Side-chain replacements in a minibinder against an ATP-binding protein

The target is an ATP-binding protein with this sequence: MTQEKITPETKITPHFTYRELTNSATGRRLGLENKPNEQELANIRKTAERLEKIRAWLSKKYGREVSIHVLSCFRSEAVNRAVGGSKTSAHRFGSAADIDAAGISNLQLAKDIIEMRDAGEITFDQLIFEFPERGESGWIHFGCRHHSTERNEIRTATKRGSKDGKTHYPLGLHP

The starting minibinder has this sequence: MYTLEEIDAMSKEFQEMWPEYVRVVAAVVANGGRATPRQRRFLERFRELRVELREAMAPRSGN

Here is the predicted structure of the unmutated complex.
């Protein structure tokens, strides 16, 4: 059991495979490796376990299976640099996932995760509503701190009102 | 690297696909979670686009 080879099809948790949790279009385009070490993989598993809780909670709420899709989770140092991520990004350690949920808008997904937290059913370090001015082209960043106290922050990442073209991160959901 | 104009165009294309995506998801749900080969190809294509669009936008996020 513990010595089985991990392949892209390996289910890290029931609904999330190694491939989905380590996927990087930038890594493929630029020929960059995106392979977690053992500690990073342990963090990825813990992150995916929380995504399983979200999936189950949404499925109960909507009375159907609600798939959570991972757009990005783990980023190696090289991939993270290439996408312009912060050096300390939780993605670097496998502790964050950029997600959407099948058939549910990004705003509604953010609201549903907050409802789940308010019910005491999940925790997070940061929940970030990314680029609502782009409609459904944005996503939800679900950030964890698996080894320290979590901030329990909700922010929106947006360029609205930016004079220097930089993204800013006001507290709260700002559709 | 994508320009803001290219990102805007990709975002517009994505938004135009969204209603069909919602319909396909609803149809798969109604069929017990079973997608036809055509639906599976559509969902795979849509997901590829979404991942690419996210990565085009990620440098502007800083996350």

All structures and outcomes here come from a predictive model rather than measurement, and real binding may differ.

The first trial changes binder methionine 57 to tryptophan, and predicted affinity decreases. Met57, in the second helix, rests against target Phe131, Arg134 and Trp139. With tryptophan, the model cannot place the binder reliably, which suggests that the large, rigid ring does not fit there. The starting design remains the incumbent, the best design so far and the basis for the next replacement.

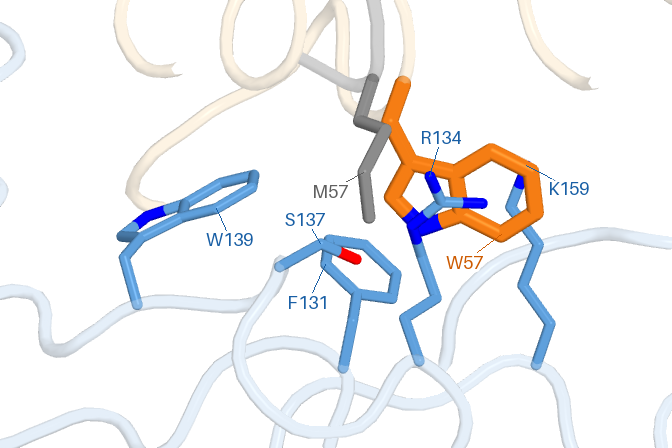
Methionine 57 to tryptophan near target Phe131, Arg134 and Trp139, with the old side chain gray, the new one orange and target residues blue. Dashes in these pictures mark polar contacts in a single prediction; the text counts only contacts that most of the models share.

Changing phenylalanine 14 to leucine, in the binder's first helix, is predicted to improve binding greatly. Phe14 lies against target Glu136 and Ser137, whereas leucine keeps only Glu136, and binder Ile7 now meets target Arg134. The smaller side chain may let the helix settle better against this target loop. The Leu14 design becomes the incumbent.

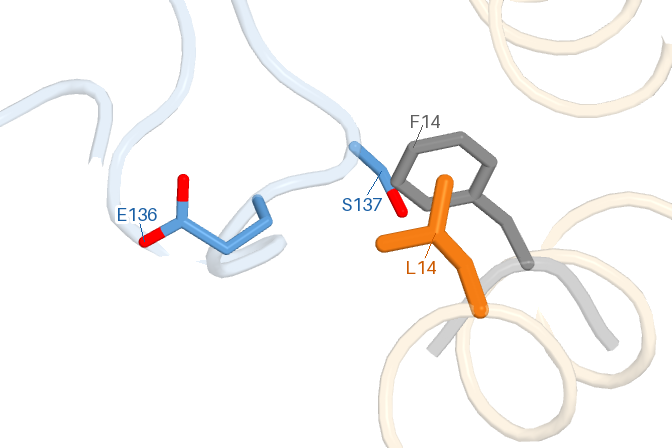
Phenylalanine 14 to leucine, beside target Glu136 and Ser137.

Binder arginine 50 to phenylalanine is predicted to be strongly deleterious. From the second helix, Arg50 forms a salt bridge with target Asp100 and hydrogen bonds to the backbone of target Glu136 and Gly138. A phenyl ring offers neither a charge nor a hydrogen-bond donor, which probably explains why the model finds no dependable binding arrangement. Arg50 stays.

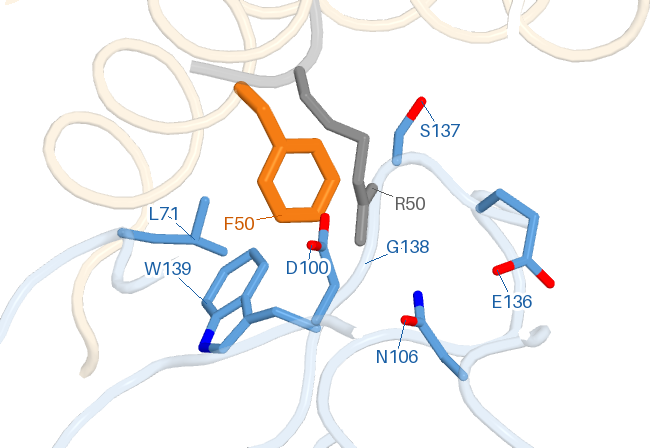
Arginine 50 to phenylalanine, among target Asp100, Glu136 and Gly138.

In the binder's first helix, tryptophan 18 to phenylalanine is predicted to be neutral. Both rings lie against target Ile104, Ser105 and Glu136, so the smaller aromatic seems sufficient to cover this patch. Some contacts shift elsewhere, including the loss of that between binder Ile7 and target Arg134. The incumbent keeps Trp18.

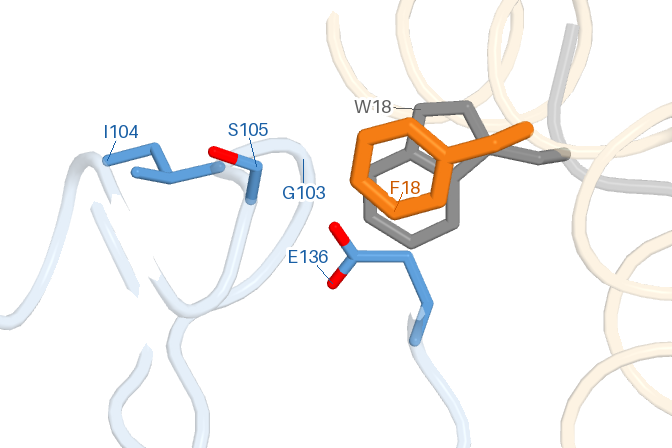
Tryptophan 18 to phenylalanine, against target Ile104, Ser105 and Glu136.

Predicted affinity decreases sharply with binder isoleucine 7 to glutamine. Ile7, early in the first helix, leans on target Arg134, which glutamine only grazes. A nonpolar side chain may better suit the hydrocarbon stretch of that arginine. However, the same contact disappears without cost in the previous trial, so it cannot fully explain the drop. Ile7 is retained.

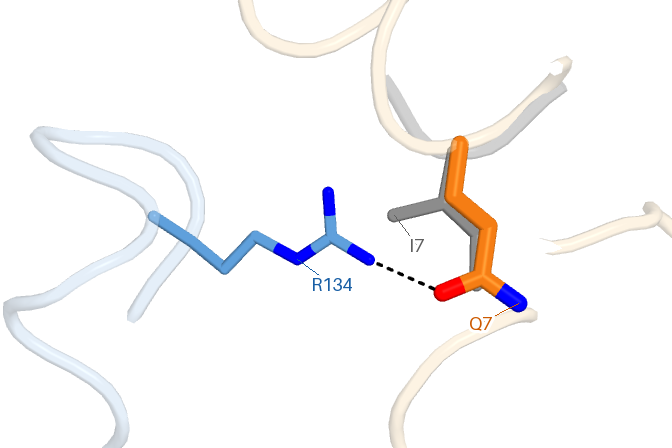
Isoleucine 7 to glutamine, next to target Arg134.

Proline 59 to phenylalanine, near the end of the binder's second helix, is predicted to be harmful. Proline makes only glancing contact with target Val83, while phenylalanine lies against both Ala82 and Val83. Elsewhere, binder Ile7 leaves target Arg134, and binder Asn63 loses a hydrogen bond to target Tyr169. Proline's restricted backbone may help position the binder's tail, and the incumbent keeps it.

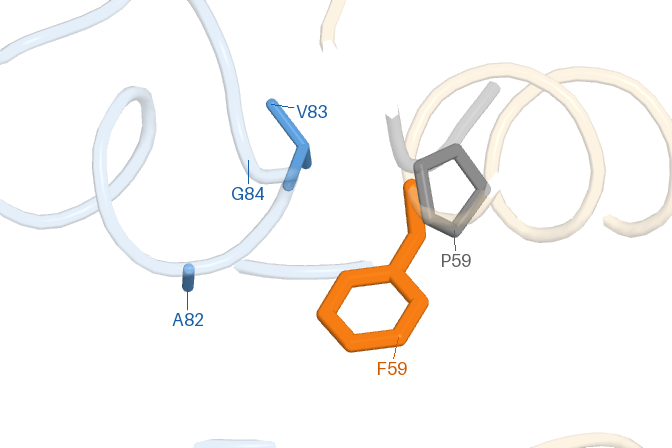
Proline 59 to phenylalanine, by target Ala82, Val83 and Gly84.

Replacing binder methionine 57 with isoleucine is predicted to impair binding. Both residues touch target Phe131, Arg134, Ser137 and Trp139, so the contacts do not explain the difference. Together with the tryptophan result, this suggests that a slender, flexible chain fits better than a branched or bulky one. Met57 stays.

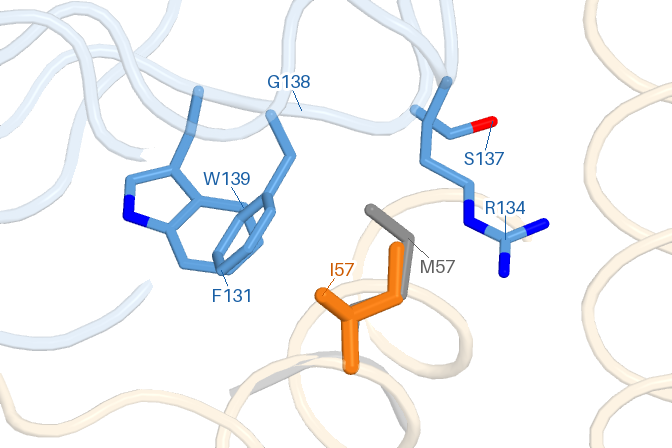
Methionine 57 to isoleucine, among target Phe131, Arg134, Ser137 and Trp139.

With tyrosine 21 changed to glutamine, the binder is much less likely to bind, by the model. Tyr21, in the first helix, lies over target Gly103 and hydrogen bonds to its backbone. Glutamine merely brushes target Ala102 and Gly103. Glycine leaves the backbone exposed, and a flat ring probably covers it better than a flexible polar chain. The incumbent is unchanged.

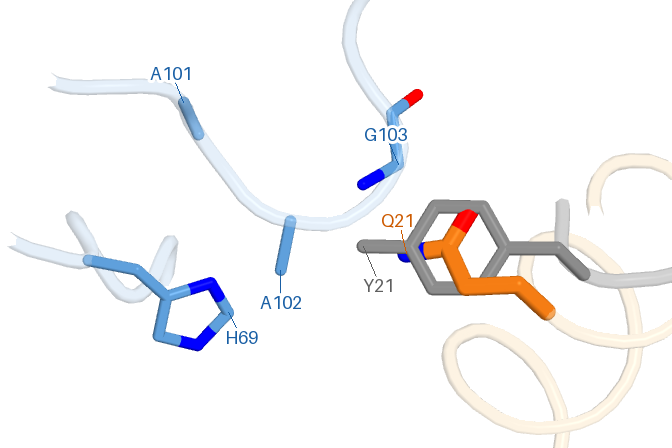
Tyrosine 21 to glutamine, near target Ala102 and Gly103.

Leucine 4 to glutamate, at the start of the binder's first helix, is predicted to be harmless. Leucine scarcely reaches target Arg134, whereas glutamate forms a salt bridge with it. Charge pairs at the edge of an interface often yield little because water already solvates both partners, and that may apply here. The replacement is not carried forward.

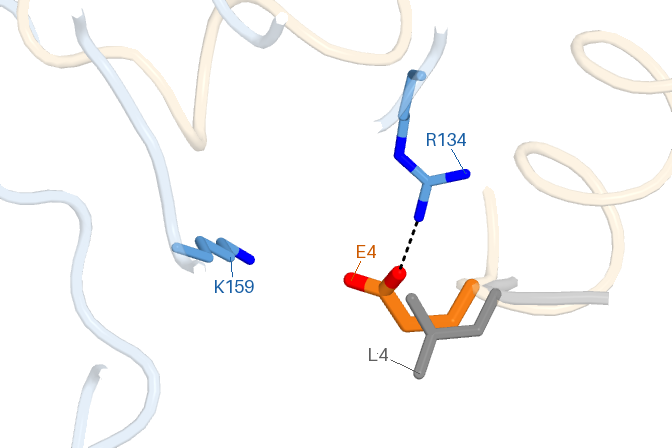
Leucine 4 to glutamate, with target Arg134 and Lys159.

Binder tyrosine 21 to valine decreases predicted affinity. Valine loses the ring contact and hydrogen bond at target Gly103 and finds no lasting partner, although binder Trp18 now touches that glycine. Since both a polar and a small nonpolar replacement fall short, tyrosine's reach and shape appear to matter. Tyr21 remains.

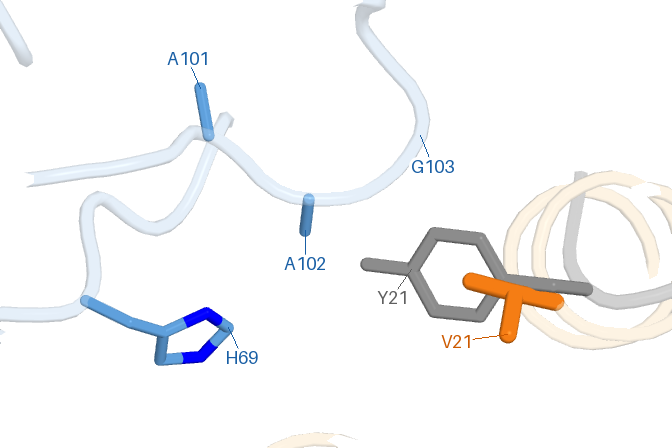
Tyrosine 21 to valine, near target Ala102 and Gly103.

In the binder's second helix, arginine 47 to lysine is predicted to be very harmful. Arg47 rests against target His69, while lysine holds no consistent contact. The charge is the same, so the likely difference is arginine's longer reach and flat guanidinium group, which can lie against a histidine ring. The incumbent keeps Arg47.

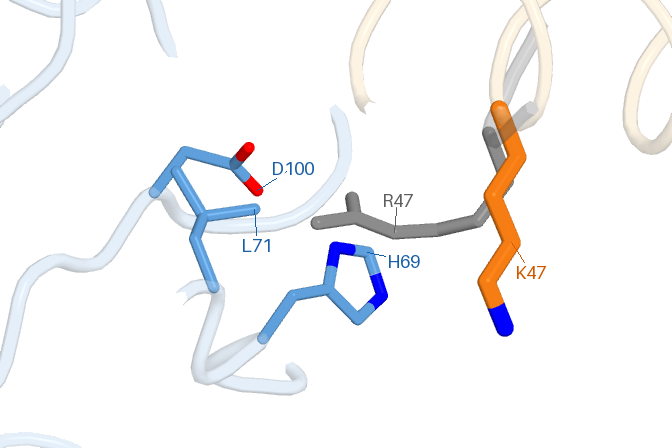
Arginine 47 to lysine, with target His69, Leu71 and Asp100.

Binder proline 59 to isoleucine is predicted to be deleterious. Where proline skims target Val83, isoleucine skims Ala82 and Gly84 as well, without settling against any of them. The polar contacts of binder Arg50 and Arg54 also rearrange. As with phenylalanine, a larger hydrophobic group seems a poor exchange for proline's backbone geometry, and Pro59 stays.

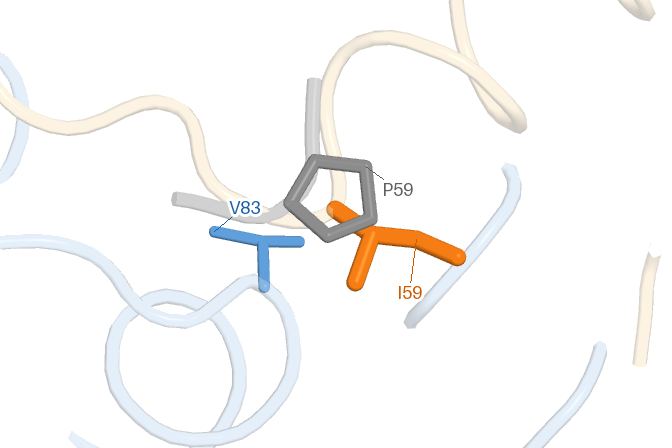
Proline 59 to isoleucine, beside target Val83.

Changing serine 61 to phenylalanine, at the end of the binder's second helix, is predicted to impair binding severely. The backbone of Ser61 hydrogen bonds to target Tyr169. Phenylalanine gives up that bond and contacts target Phe131, Arg134 and Lys159, while binder Ile7 loses target Arg134 and binder Arg50 loses its bond to target Gly138. Accommodating the ring may displace the binder. Ser61 is retained.

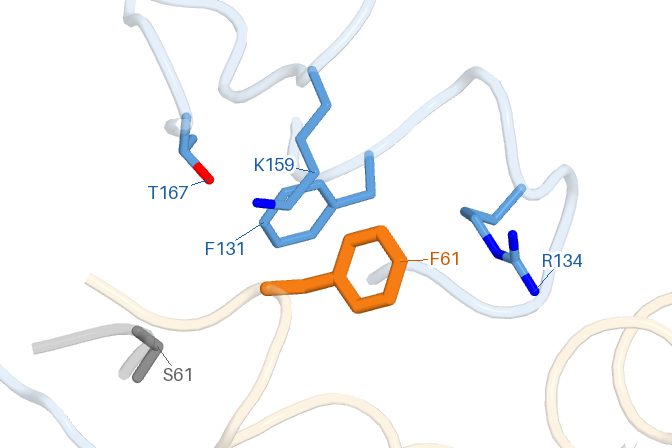
Serine 61 to phenylalanine near target Phe131, Arg134 and Lys159, with the old binder laid onto the new pose.

Predicted affinity increases with leucine 53 to phenylalanine, in the binder's second helix. Leucine touches target Ser137, and phenylalanine extends to target Trp139 as well. Binder Gln15 and Arg50 gain hydrogen bonds to the backbone of target Arg134 and Ser137, respectively, though some first-helix packing is lost. The ring plausibly fills the space beside this loop more completely. Phe53 joins Leu14 in the incumbent.

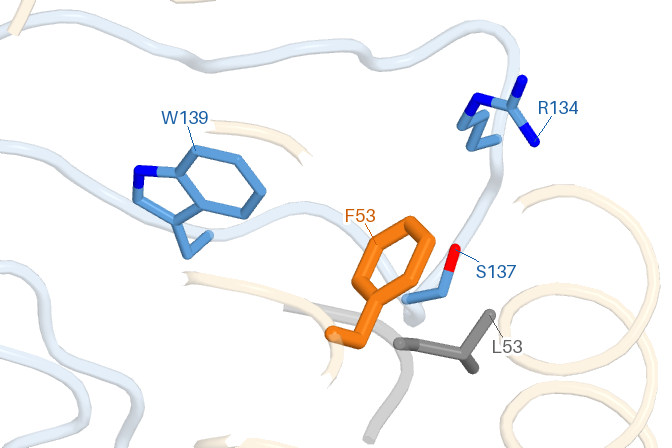
Leucine 53 to phenylalanine, with target Arg134, Ser137 and Trp139.

Binder arginine 60 to isoleucine, late in the second helix, is predicted to be beneficial. Arg60 places its positive charge close to that of target Lys159. Isoleucine instead rests on target Phe131, and its backbone keeps the hydrogen bond to target Thr167. Relief of repulsion and the new nonpolar contact could both contribute. Ile60 is carried forward.

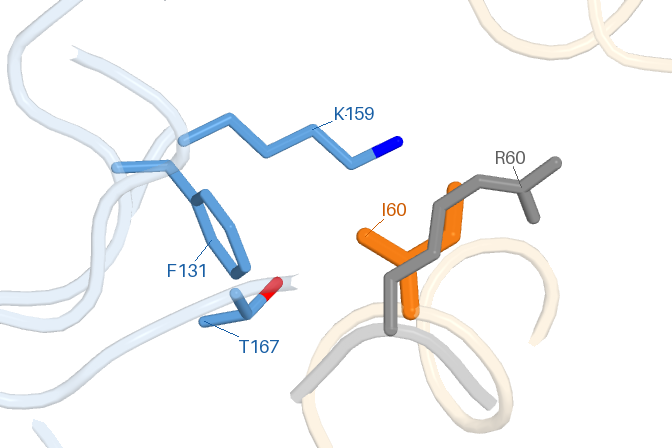
Arginine 60 to isoleucine, among target Phe131, Lys159 and Thr167.

Glutamine 15 to glutamate, in the binder's first helix, leaves predicted affinity about the same. Gln15 touches target Arg134 and hydrogen bonds to its backbone. Glutamate moves along the target loop, touching Gly135 and bonding to the backbone of Glu136 and Ser137. One set of backbone contacts apparently substitutes for the other, and the incumbent keeps Gln15.

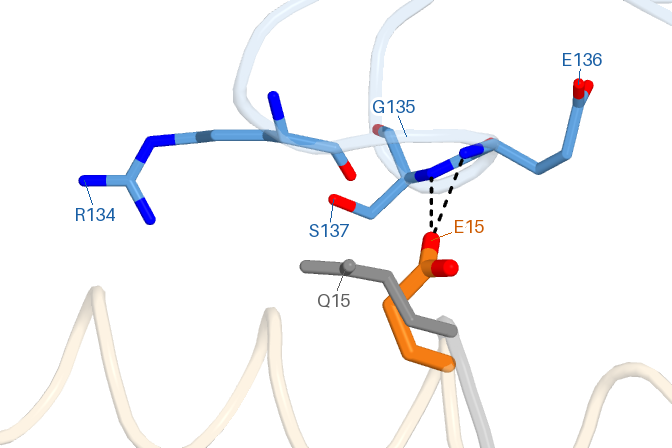
Glutamine 15 to glutamate, along target Arg134, Gly135, Glu136 and Ser137.

Arginine 54 to isoleucine, in the second helix, makes the binder less likely to bind, by the model. Both side chains contact target Leu71, Asp98 and Trp139, but only arginine forms a salt bridge with Asp98. Isoleucine also removes a positive charge from beside target Arg75, yet the salt bridge seems worth more than that relief. Arg54 stays.

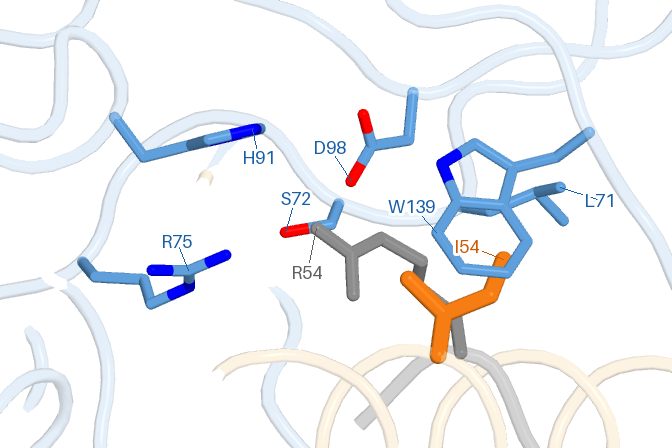
Arginine 54 to isoleucine, with target Leu71, Arg75, Asp98 and Trp139.

Binder isoleucine 60 to histidine is predicted to be neutral. Histidine trades the contact with target Phe131 for packing and a hydrogen bond with target Lys159, while the backbone bond to target Thr167 persists. Histidine is mostly uncharged at neutral pH, so the earlier gain here may owe more to removing arginine's charge than to isoleucine itself. Ile60 remains.

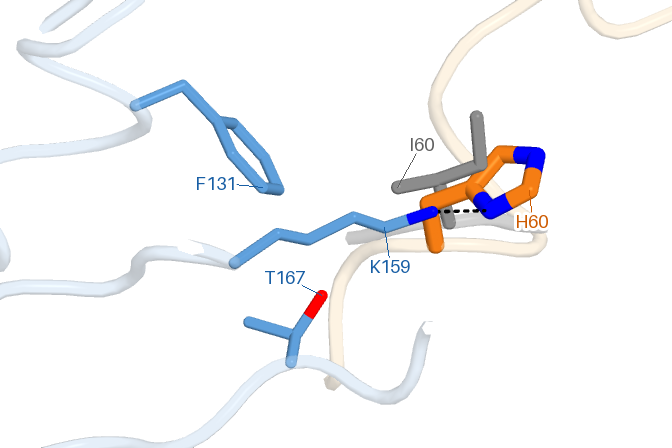
Isoleucine 60 to histidine, among target Phe131, Lys159 and Thr167.

Changing binder arginine 50 to lysine is predicted to be harmless. Lysine preserves the contact with target Leu71, the salt bridge to Asp100 and the hydrogen bonds to the backbone of Glu136 and Gly138, though it now only touches Ser137 without bonding. Set beside the phenylalanine result, this suggests a need for a long, positive hydrogen-bond donor. The incumbent keeps Arg50.

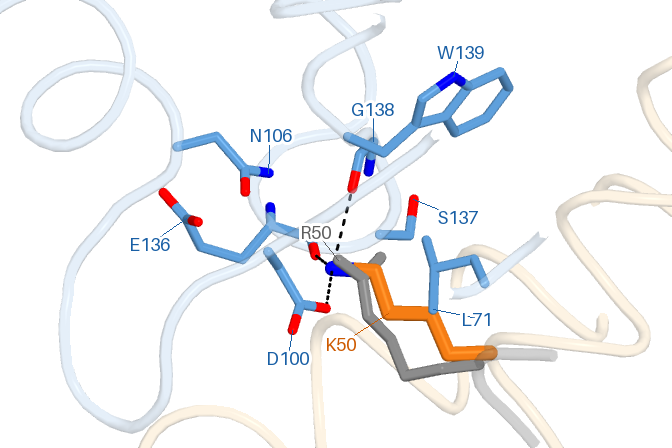
Arginine 50 to lysine, with target Leu71, Asp100, Glu136 and Gly138.

The best design overall combines phenylalanine 14 to leucine, leucine 53 to phenylalanine and arginine 60 to isoleucine. Its predicted affinity is far above that of the start, and its interface is modelled with confidence.

Its sequence is: MYTLEEIDAMSKELQEMWPEYVRVVAAVVANGGRATPRQRRFLERFRELRVEFREAMAPISGN

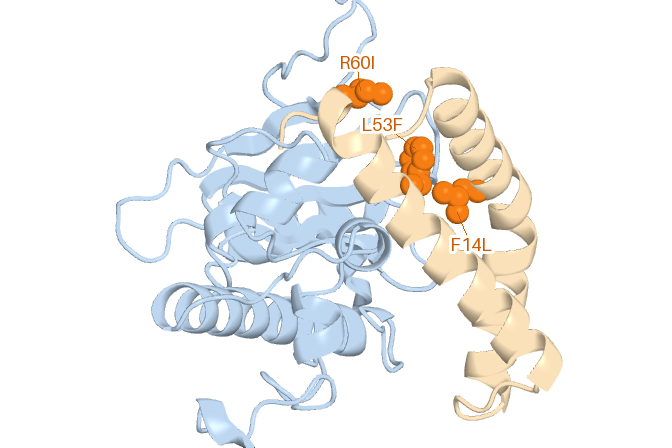
The whole final complex, with the target pale blue, the binder pale orange and the side chains that differ from the start as orange spheres.

Against this target, the predictions favor positive side chains on the binder's second helix, facing target Asp98 and Asp100. Binder position 50 accepts arginine or lysine, position 54 prefers arginine to isoleucine, and position 47, beside target His69, strongly prefers arginine to lysine. At binder position 60, near target Lys159, positive charge is better avoided, and isoleucine and histidine serve about equally.

Around the target segment from Phe131 to Trp139, the predictions favor carefully sized nonpolar residues on the binder: isoleucine at 7, leucine at 14, phenylalanine at 53 and methionine at 57, with tryptophan or phenylalanine at 18. They also favor keeping binder Tyr21, although its contact with target Gly103 is not a steady feature of the final complex. Glutamate at binder position 4 or 15 brings no predicted gain. Large hydrophobic replacements for binder Pro59 and Ser61 are best avoided, since predicted affinity falls even when they touch more of the target.